The target is a bacterial cupin type-2 domain-containing protein: MKNLFDKKNIDWSKEISEILATGSNVRVERIVSTGQSSPKDFWYDQEEFEWVCVIQGEGIIDWADGARRTLKVGDWVLISPHEKHRVSSTTKEPPCIWLAFFWKE

The starting binder is a nanobody, numbered sequentially along its chain: QVQLQESGGGLVQPGGSLRLSCAASGLTFSYYNMGWFRQAPGKEREFVAMIIYGGSSTDYADSVKGRFTISRDNGKNTVYLQMDSLKPEDTAVYYCAAQFRSFFVSPAPDQYDSWGQGTQVTVSS

Backbone model:
């Protein structure tokens, strides 16, 4: 049985990522965050496109250019390669569950 | 399964330099944040440096800022620690660690999934 809302693989001390599927240049991840945040000036800069959706809880994504998005359930963003971003906050109760697709052209 | 193998440790005089390497296997290296930790006799393991899986962001313990540089080569599945201006207090076993990428980034050792066996660095005249 496969369910994105499954409560297994929740670790209240750290964020857990599970790969759900892979293809030649793509992976699909389920990510469970429990209130973590990154240091203020620490930015991801990645080669992949990232499409990410919140399916439970809420998360906040910051971009280095000052843009900010609060994602609620059903909200999604597409992050292009080398777009500097970070997750600045997530809910803890309920845990924030993300569905993410990463791919390269 | 993930395996991490450190190399490059040894004996060096104060003010000298060493370059540590950590070769990784059994993982898709480009999906991992990598870190270096160290443990001196009778002390707790402490954070030294980390580098994000994309390679653009790094963090360092205050005690090594400006002297140590972490880098990675995803083509060689290897993370490096360049250690310059070494001091006797840098003497420790140095461990490589790997953390499957996450949105949250932390230097805490319990956030790392896999660990190497360690390599001894001794700074002594």
């Amino acid at each position: 049985m496969k369910n994105l809302f499954d409560k297994k693989n929740i670790d209240w001390s750290k964020e857990i990522s599970e790969i759900l599927a892979t293809g030649s240049n793509v992976r699909v991840e389920r990510i469970v965050s429990t209130g973590q945040s990154s240091p203020k000036d620490f930015w991801y800069d990645q080669e992949e496109f990232e499409w990410v959706c919140v399916i439970q809880g809420e998360g906040i994504i910051d971009w280095a250019d000052g843009a900010r998005r609060t994602l609620k359930v059903g909200d999604w963003v597409l992050i292009s390669p080398h777009e500097k971003h970070r997750v600045s906050s997530t809910t803890k109760e309920p845990p924030c569950i993300w569905l993410a697709f990463f791919w390269k052209e | 399964q993930v395996q991490l193998q450190e190399s490059g440790g040894g004996l060096v005089q104060p003010g000298g330099s060493l370059r540590l390497s950590c070769a990784a296997s059994g993982l898709t290296f480009s999906y991992y944040n990598m870190g270096w930790f160290r443990q001196a006799p009778g002390k707790e393991r402490e954070f030294v440096a980390m580098i994000i899986y994309g390679g653009s962001s790094t963090d360092y313990a205050d005690s090594v800022k400006g002297r140590f540089t972490i880098s990675r080569d995803n083509g060689k599945n290897t993370v490096y620690l360049q250690m310059d201006s070494l001091k006797p207090e840098d003497t420790a076993v140095y461990y490589c660690a790997a953390q499957f990428r996450s949105f949250f980034v932390s230097p805490a050792p319990d956030q790392y999934d896999s660990w190497g066996q360690g390599t001894q660095v001794t700074v002594s005249s």

The site spans strands and loops of the target. The binder's CDR3 sets F103 among target I31, V52, V87 and W98, with neighboring residues along target K14, E15 and Q36 to S38. CDR2 lies against the target loop from F42 to Q46, and CDR1 touches target R27. All structures and effects on binding here are computed, not measured. Each design changes the binder and is compared with the template, the best design so far.

Q: Does the design with Y31->E, G54->E and S102->P bind better or worse than the template?

A: Worse, by prediction. Binder Y31 rests on target R27, G54 sits near target D45, and S102 hydrogen-bonds through its backbone to target Y44. The variant has no reliable pose, so the cause is uncertain, though glutamate beside D45 could be repelled and proline cannot donate a backbone hydrogen bond.

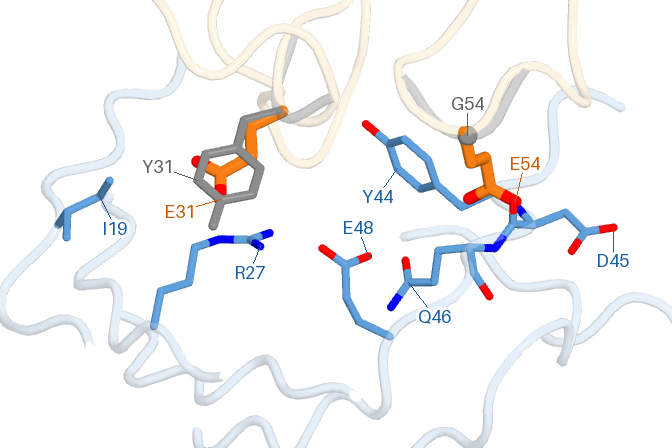
G54->E and Y31->E are laid onto the earlier pose near target R27 and D45, with old side chains gray, new ones orange and target residues blue. Only one of the repeated predictions is pictured each time, with dashes for its possible hydrogen bonds; the discussion ignores those that don't recur across predictions.

Q: Does R101->H push affinity up or down?

A: Up, in the model. The CDR3 arginine sits close to the like charge of target R27. Histidine keeps the packing on target F102 and hydrogen-bonds to target R27 and E29, apparently replacing repulsion with polar pairing. This becomes the template.

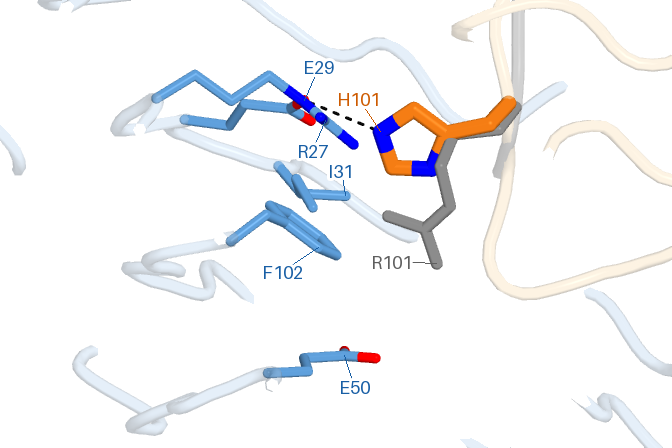
R101->H is shown with target R27, E29 and F102.

Q: Is V105->P affinity-enhancing, affinity-reducing or neutral?

A: Neutral, as computed. In CDR3, proline keeps valine's contact with target F42 but loses its packing on target Y44 and its backbone bond to target S38. Those contacts seem dispensable, or their loss is offset. The template stays.

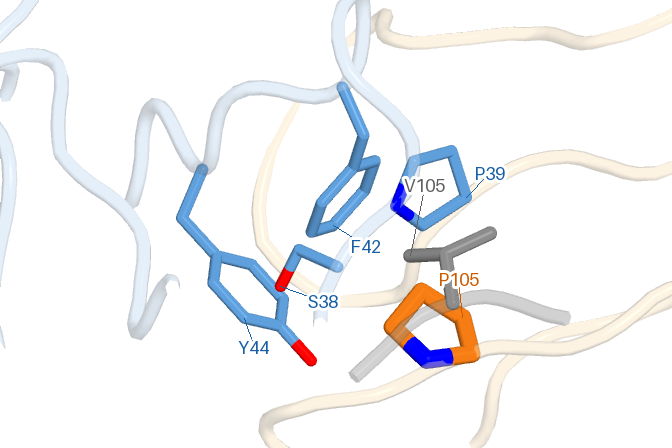
V105->P is shown with target S38, F42 and Y44.

Q: Would Y53->F, S57->T and F104->M make a stronger or weaker candidate?

A: Weaker, the prediction says. In CDR2, position 53 shifts from target E48 to Q46, while T57 keeps serine's contacts. M104 touches the same target side chains as phenylalanine but lacks its backbone bond to target Y44. No single change can be blamed.

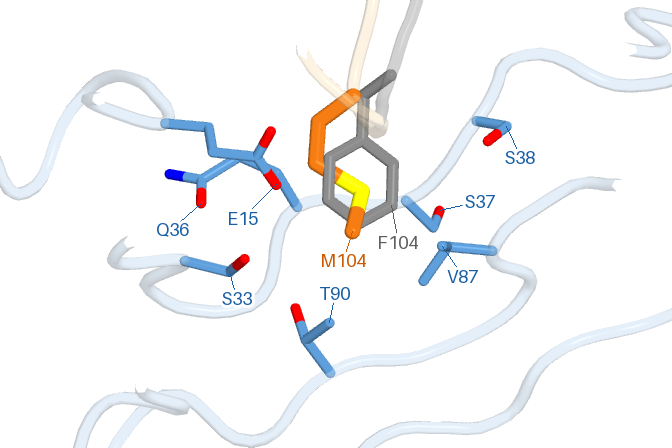
F104->M is shown with target E15, Q36, S37, V87 and T90.

Q: With G54->N, T58->S and F104->I, is binding better or worse?

A: Modelled binding drops. N54 loses glycine's backbone bond to target E47, and position 58 still only grazes target F42. I104 no longer reaches target T90, and its backbone bond switches from target Y44 to E15. Binder H101 also lets go of target E29. Any of these losses could contribute.

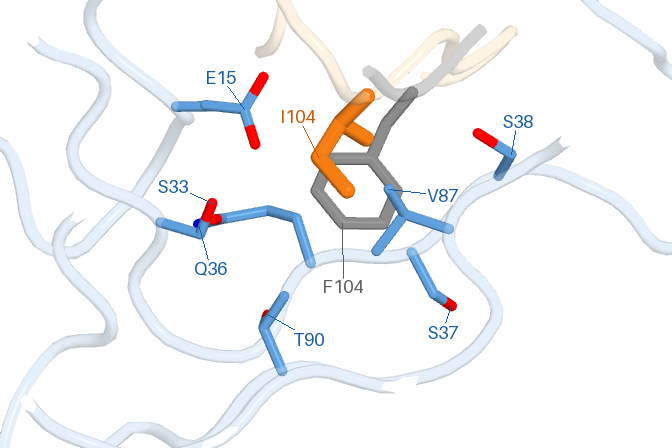
F104->I is shown with target E15, Q36, V87 and T90.

Q: Which way do F103->R, V105->P and P107->Y move affinity?

A: Upward, by prediction. R103 keeps most of phenylalanine's packing, including target I31, V87 and W98, and adds a salt bridge to target E15 and a hydrogen bond to target S33. Its long chain and charged tip plausibly suit a nonpolar pocket with an acidic rim. P105, neutral alone, lies on target P39 and F42, and Y107 brushes P39. Arginine is the likeliest contributor, though it is not tested alone. All three changes carry forward.

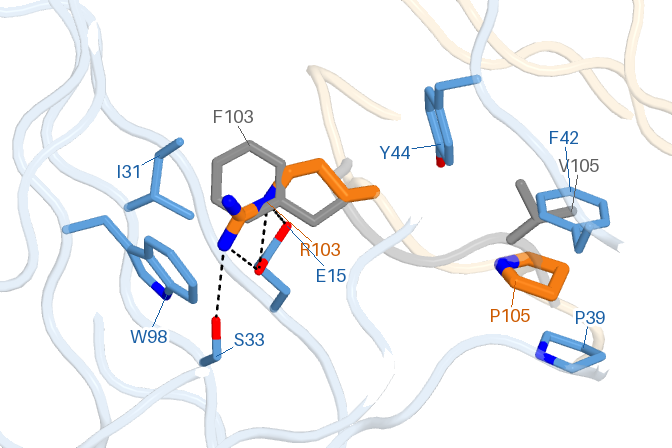
F103->R and V105->P are shown with target E15, I31, P39, F42 and W98.

Q: How would you classify Y53->W, S102->Y and F104->L together?

A: Strongly affinity-reducing, as computed. In the template, binder Y53 and S102 both contact target Y44, while F104 covers target E15, Q36 to S38 and V87. The variant finds no dependable pose. Two enlarged side chains might crowd the interface, but there are no new contacts to check this against.

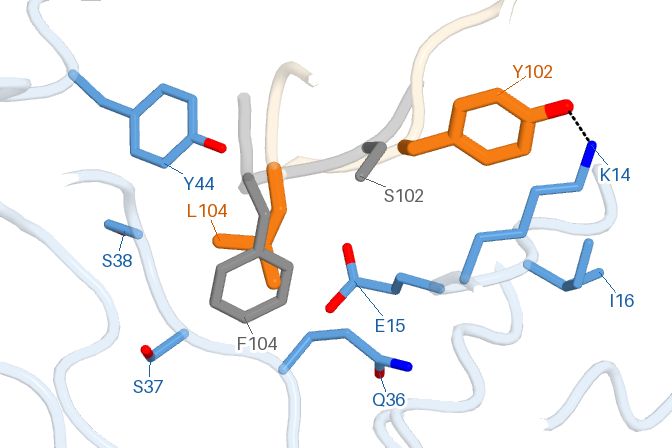
F104->L and S102->Y are shown with target E15, Q36, S37 and Y44.

Q: Is the design with G54->S, F100->Y and Y112->H a stronger or weaker candidate?

A: Much weaker, in the model. S54 gains a hydrogen bond to the backbone of target D45. Y100 keeps its packing on target S17, I19 and E29 and adds a bond to E29. Position 112 stays out of contact, and binder Q111 loses a backbone bond to target K14. These contacts do not explain so large a drop.

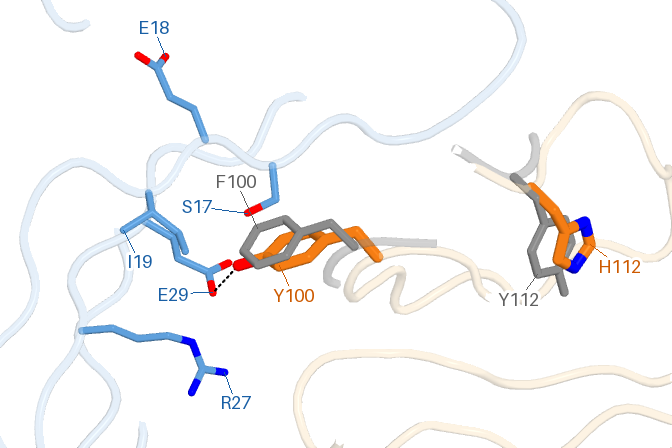
F100->Y and Y112->H are shown with target S17, I19 and E29.

Q: Does Q99->T bind better or worse than the template?

A: Worse, by prediction. The CDR3 glutamine hardly meets target K14, whereas threonine hydrogen-bonds to it. The contacts leave the loss unexplained, but they show that an extra hydrogen bond need not help.

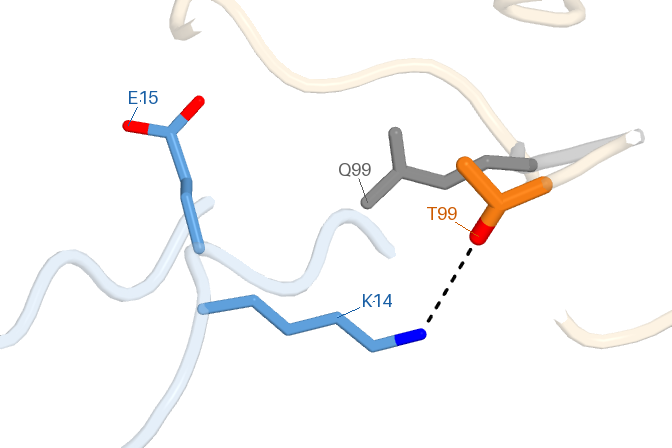
Q99->T is shown with target K14 and E15.

Q: Do F104->I and Q111->Y raise or lower affinity?

A: They lower predicted affinity sharply. I104 loses packing on target S38, though it gains a backbone bond to target Y44. Y111 keeps glutamine's contacts except the backbone bond to target K14. Binder R103 also loses its bond to target S33 and its packing on target E15, so the disturbance may spread along CDR3.

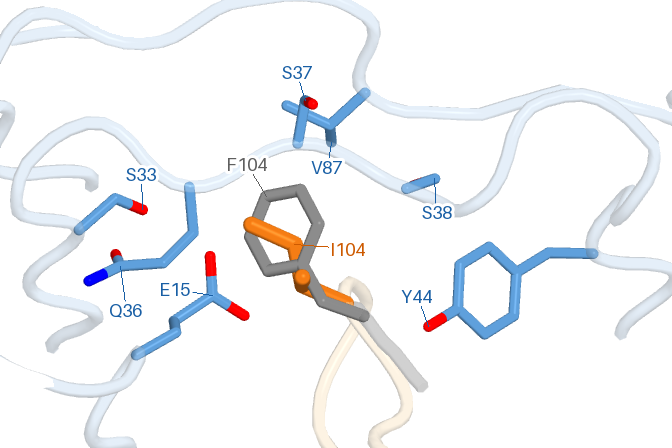
F104->I is shown with target E15, Q36, S37, S38 and V87.

Q: Is the pair N33->D and S56->R enhancing, reducing or neutral?

A: Affinity-enhancing, as modelled. Neither original residue makes steady contact with the target, nor does D33 in CDR1. R56 reaches from CDR2 to pack on target D45 and H82, hydrogen-bond to H82 and form a salt bridge with target E47. A positive charge beside this acidic loop probably explains the gain, although D33 could act indirectly. Both changes join the template.

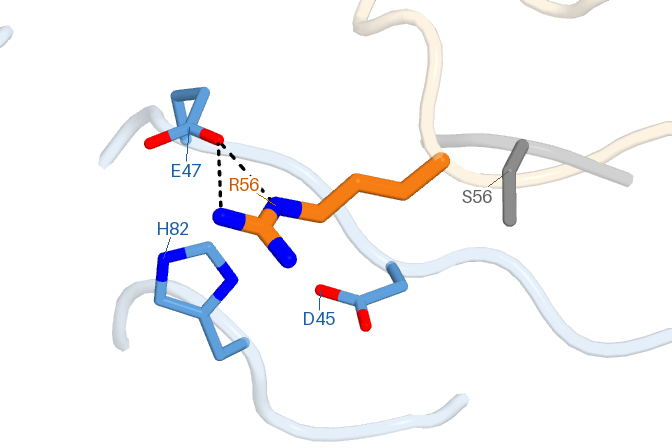
S56->R is shown with target D45, E47 and H82.

Q: Would Y31->R, Y107->F and Q111->K strengthen or weaken the candidate?

A: They weaken it greatly, by prediction. Binder Y31 packs on target I19 and R27, Y107 skims target P39 and F42, and Q111 bonds to target K14. No trustworthy pose emerges. Placing positive charges beside R27 and K14 is a plausible cause.

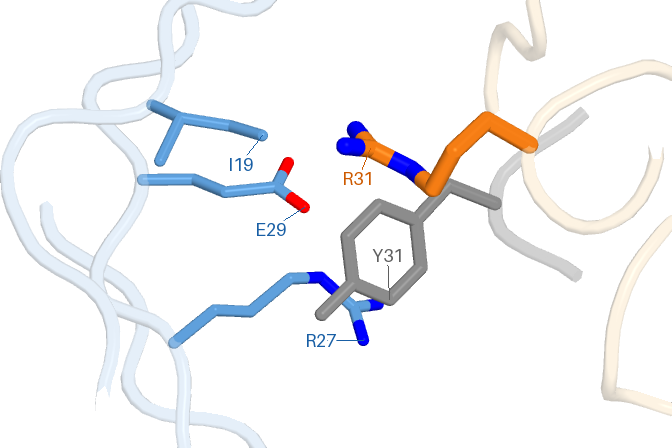
Y31->R is shown with target I19, R27 and E29.

Q: Is binding better or worse with R103->H and P105->L?

A: Far worse, as computed. H103 gains backbone bonds but loses the salt bridge to target E15, the bond to target S33 and the packing on target E15, I31 and W98. L105 keeps proline's packing partners and adds a backbone bond to target Y44. This suggests that histidine is too short to do arginine's work.

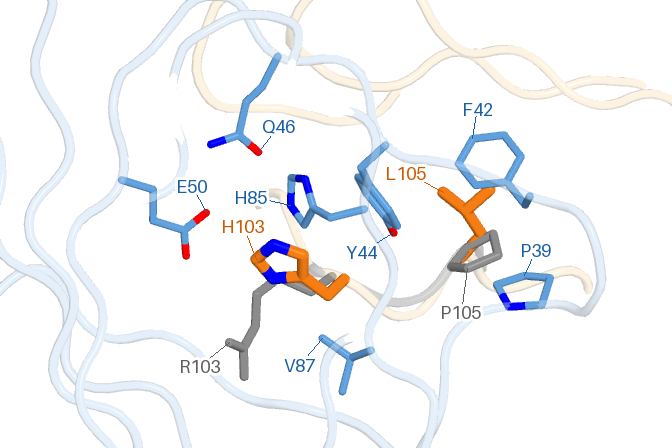
R103->H and P105->L are shown with target P39, F42, Y44 and V87.

Q: Does F104->L alone send affinity up or down?

A: Steeply down, in the model. Leucine still touches target E15, Q36 and S37 and keeps the backbone bond to target Y44, but it trades target V87 for S38. Methionine and isoleucine retain V87 in other losing designs, so the broad, flat ring may matter more than that one contact.

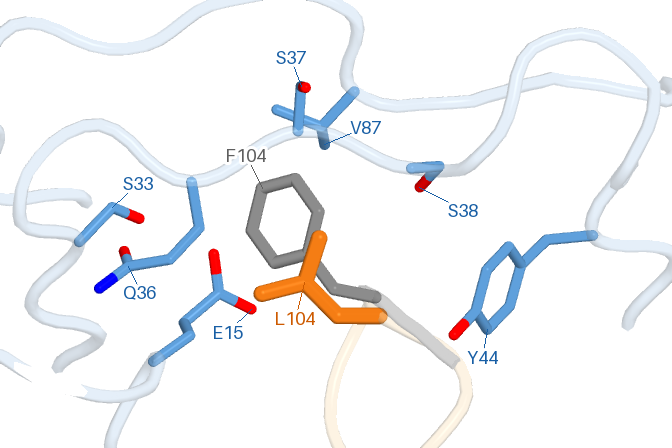
F104->L is shown with target E15, Q36, S37, S38 and V87.

Q: How would you classify I52->A, T58->F and Q111->W?

A: Affinity-enhancing, by prediction. A52 gives up target F42 but keeps target Y44, on which binder S57 now packs too. F58 only grazes F42, as threonine does. W111 keeps the backbone bond to target K14, adds packing on it and hydrogen-bonds to the backbone of target S13. An indole against lysine's long chain could help, but the credit cannot be separated. All three changes are kept.

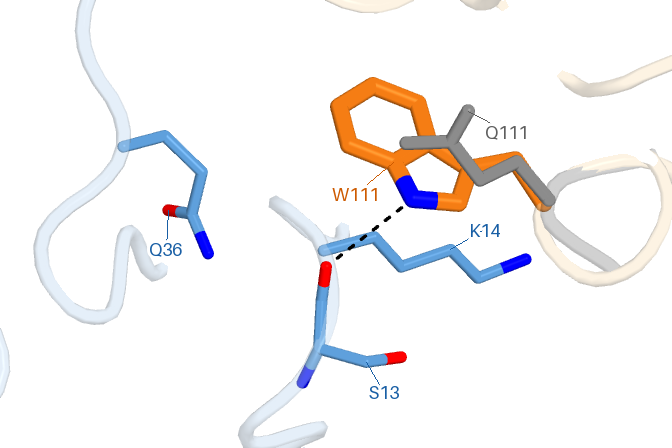
Q111->W is shown with target S13, K14 and Q36.

Q: Do S102->H, Y107->L and D110->A give a stronger or weaker candidate?

A: A much weaker one, as modelled. H102 packs on target E15 and bonds to its backbone, replacing serine's hydrogen bond to that residue. Binder R103 switches its salt bridge from target E15 to E50. L107 loses target P39, while position 110 remains marginal. Bulk at 102 may disturb the network around E15.

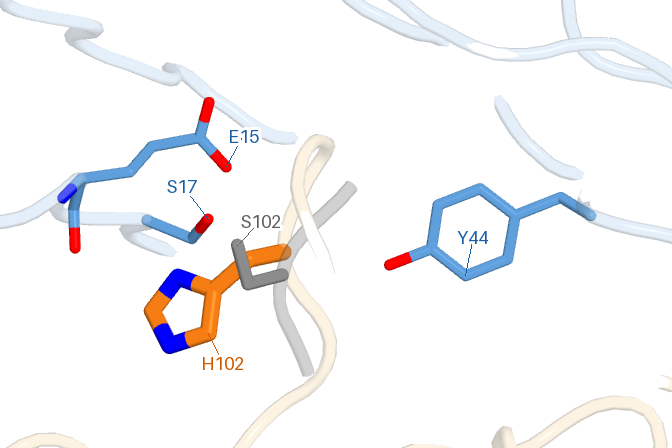
S102->H is shown with target E15, S17 and Y44.

The best design, predicted to bind far better than the start, carries N33->D, I52->A, S56->R, T58->F, R101->H, F103->R, V105->P, P107->Y and Q111->W: QVQLQESGGGLVQPGGSLRLSCAASGLTFSYYDMGWFRQAPGKEREFVAMIAYGGRSFDYADSVKGRFTISRDNGKNTVYLQMDSLKPEDTAVYYCAAQFHSRFPSYAPDWYDSWGQGTQVTVSS

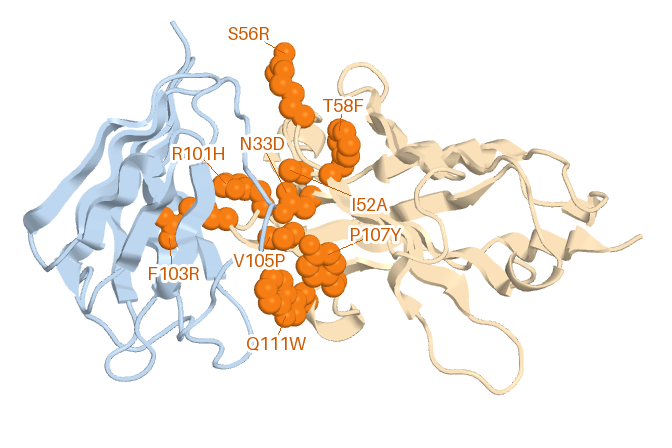
The final complex is shown with the target pale blue, the binder pale orange and side chains that differ from the start as orange spheres.

The predictions favor an interface carried by CDR3. The clearest preferences, from single changes, are histidine at binder position 101, facing target R27 and E29, and phenylalanine at 104, lying across target E15, Q36, S37 and V87. Glutamine also beats threonine at 99.

Combined changes suggest the rest. Position 103 suits a long, positive side chain that packs on target I31, V87 and W98 while pairing with target E15, and a small serine suits 102 beside it. Arginine at 56 complements target E47, tryptophan at 111 covers target K14, and valine or proline at 105 rests on target F42. Binder Y31 and F100 pack against target I19.

The predictions argue against positive charge near target R27 and perhaps K14, added bulk at binder 102, and nonaromatic replacements at 104. Every design that replaces binder G54 also fares worse, though that change is never tested alone.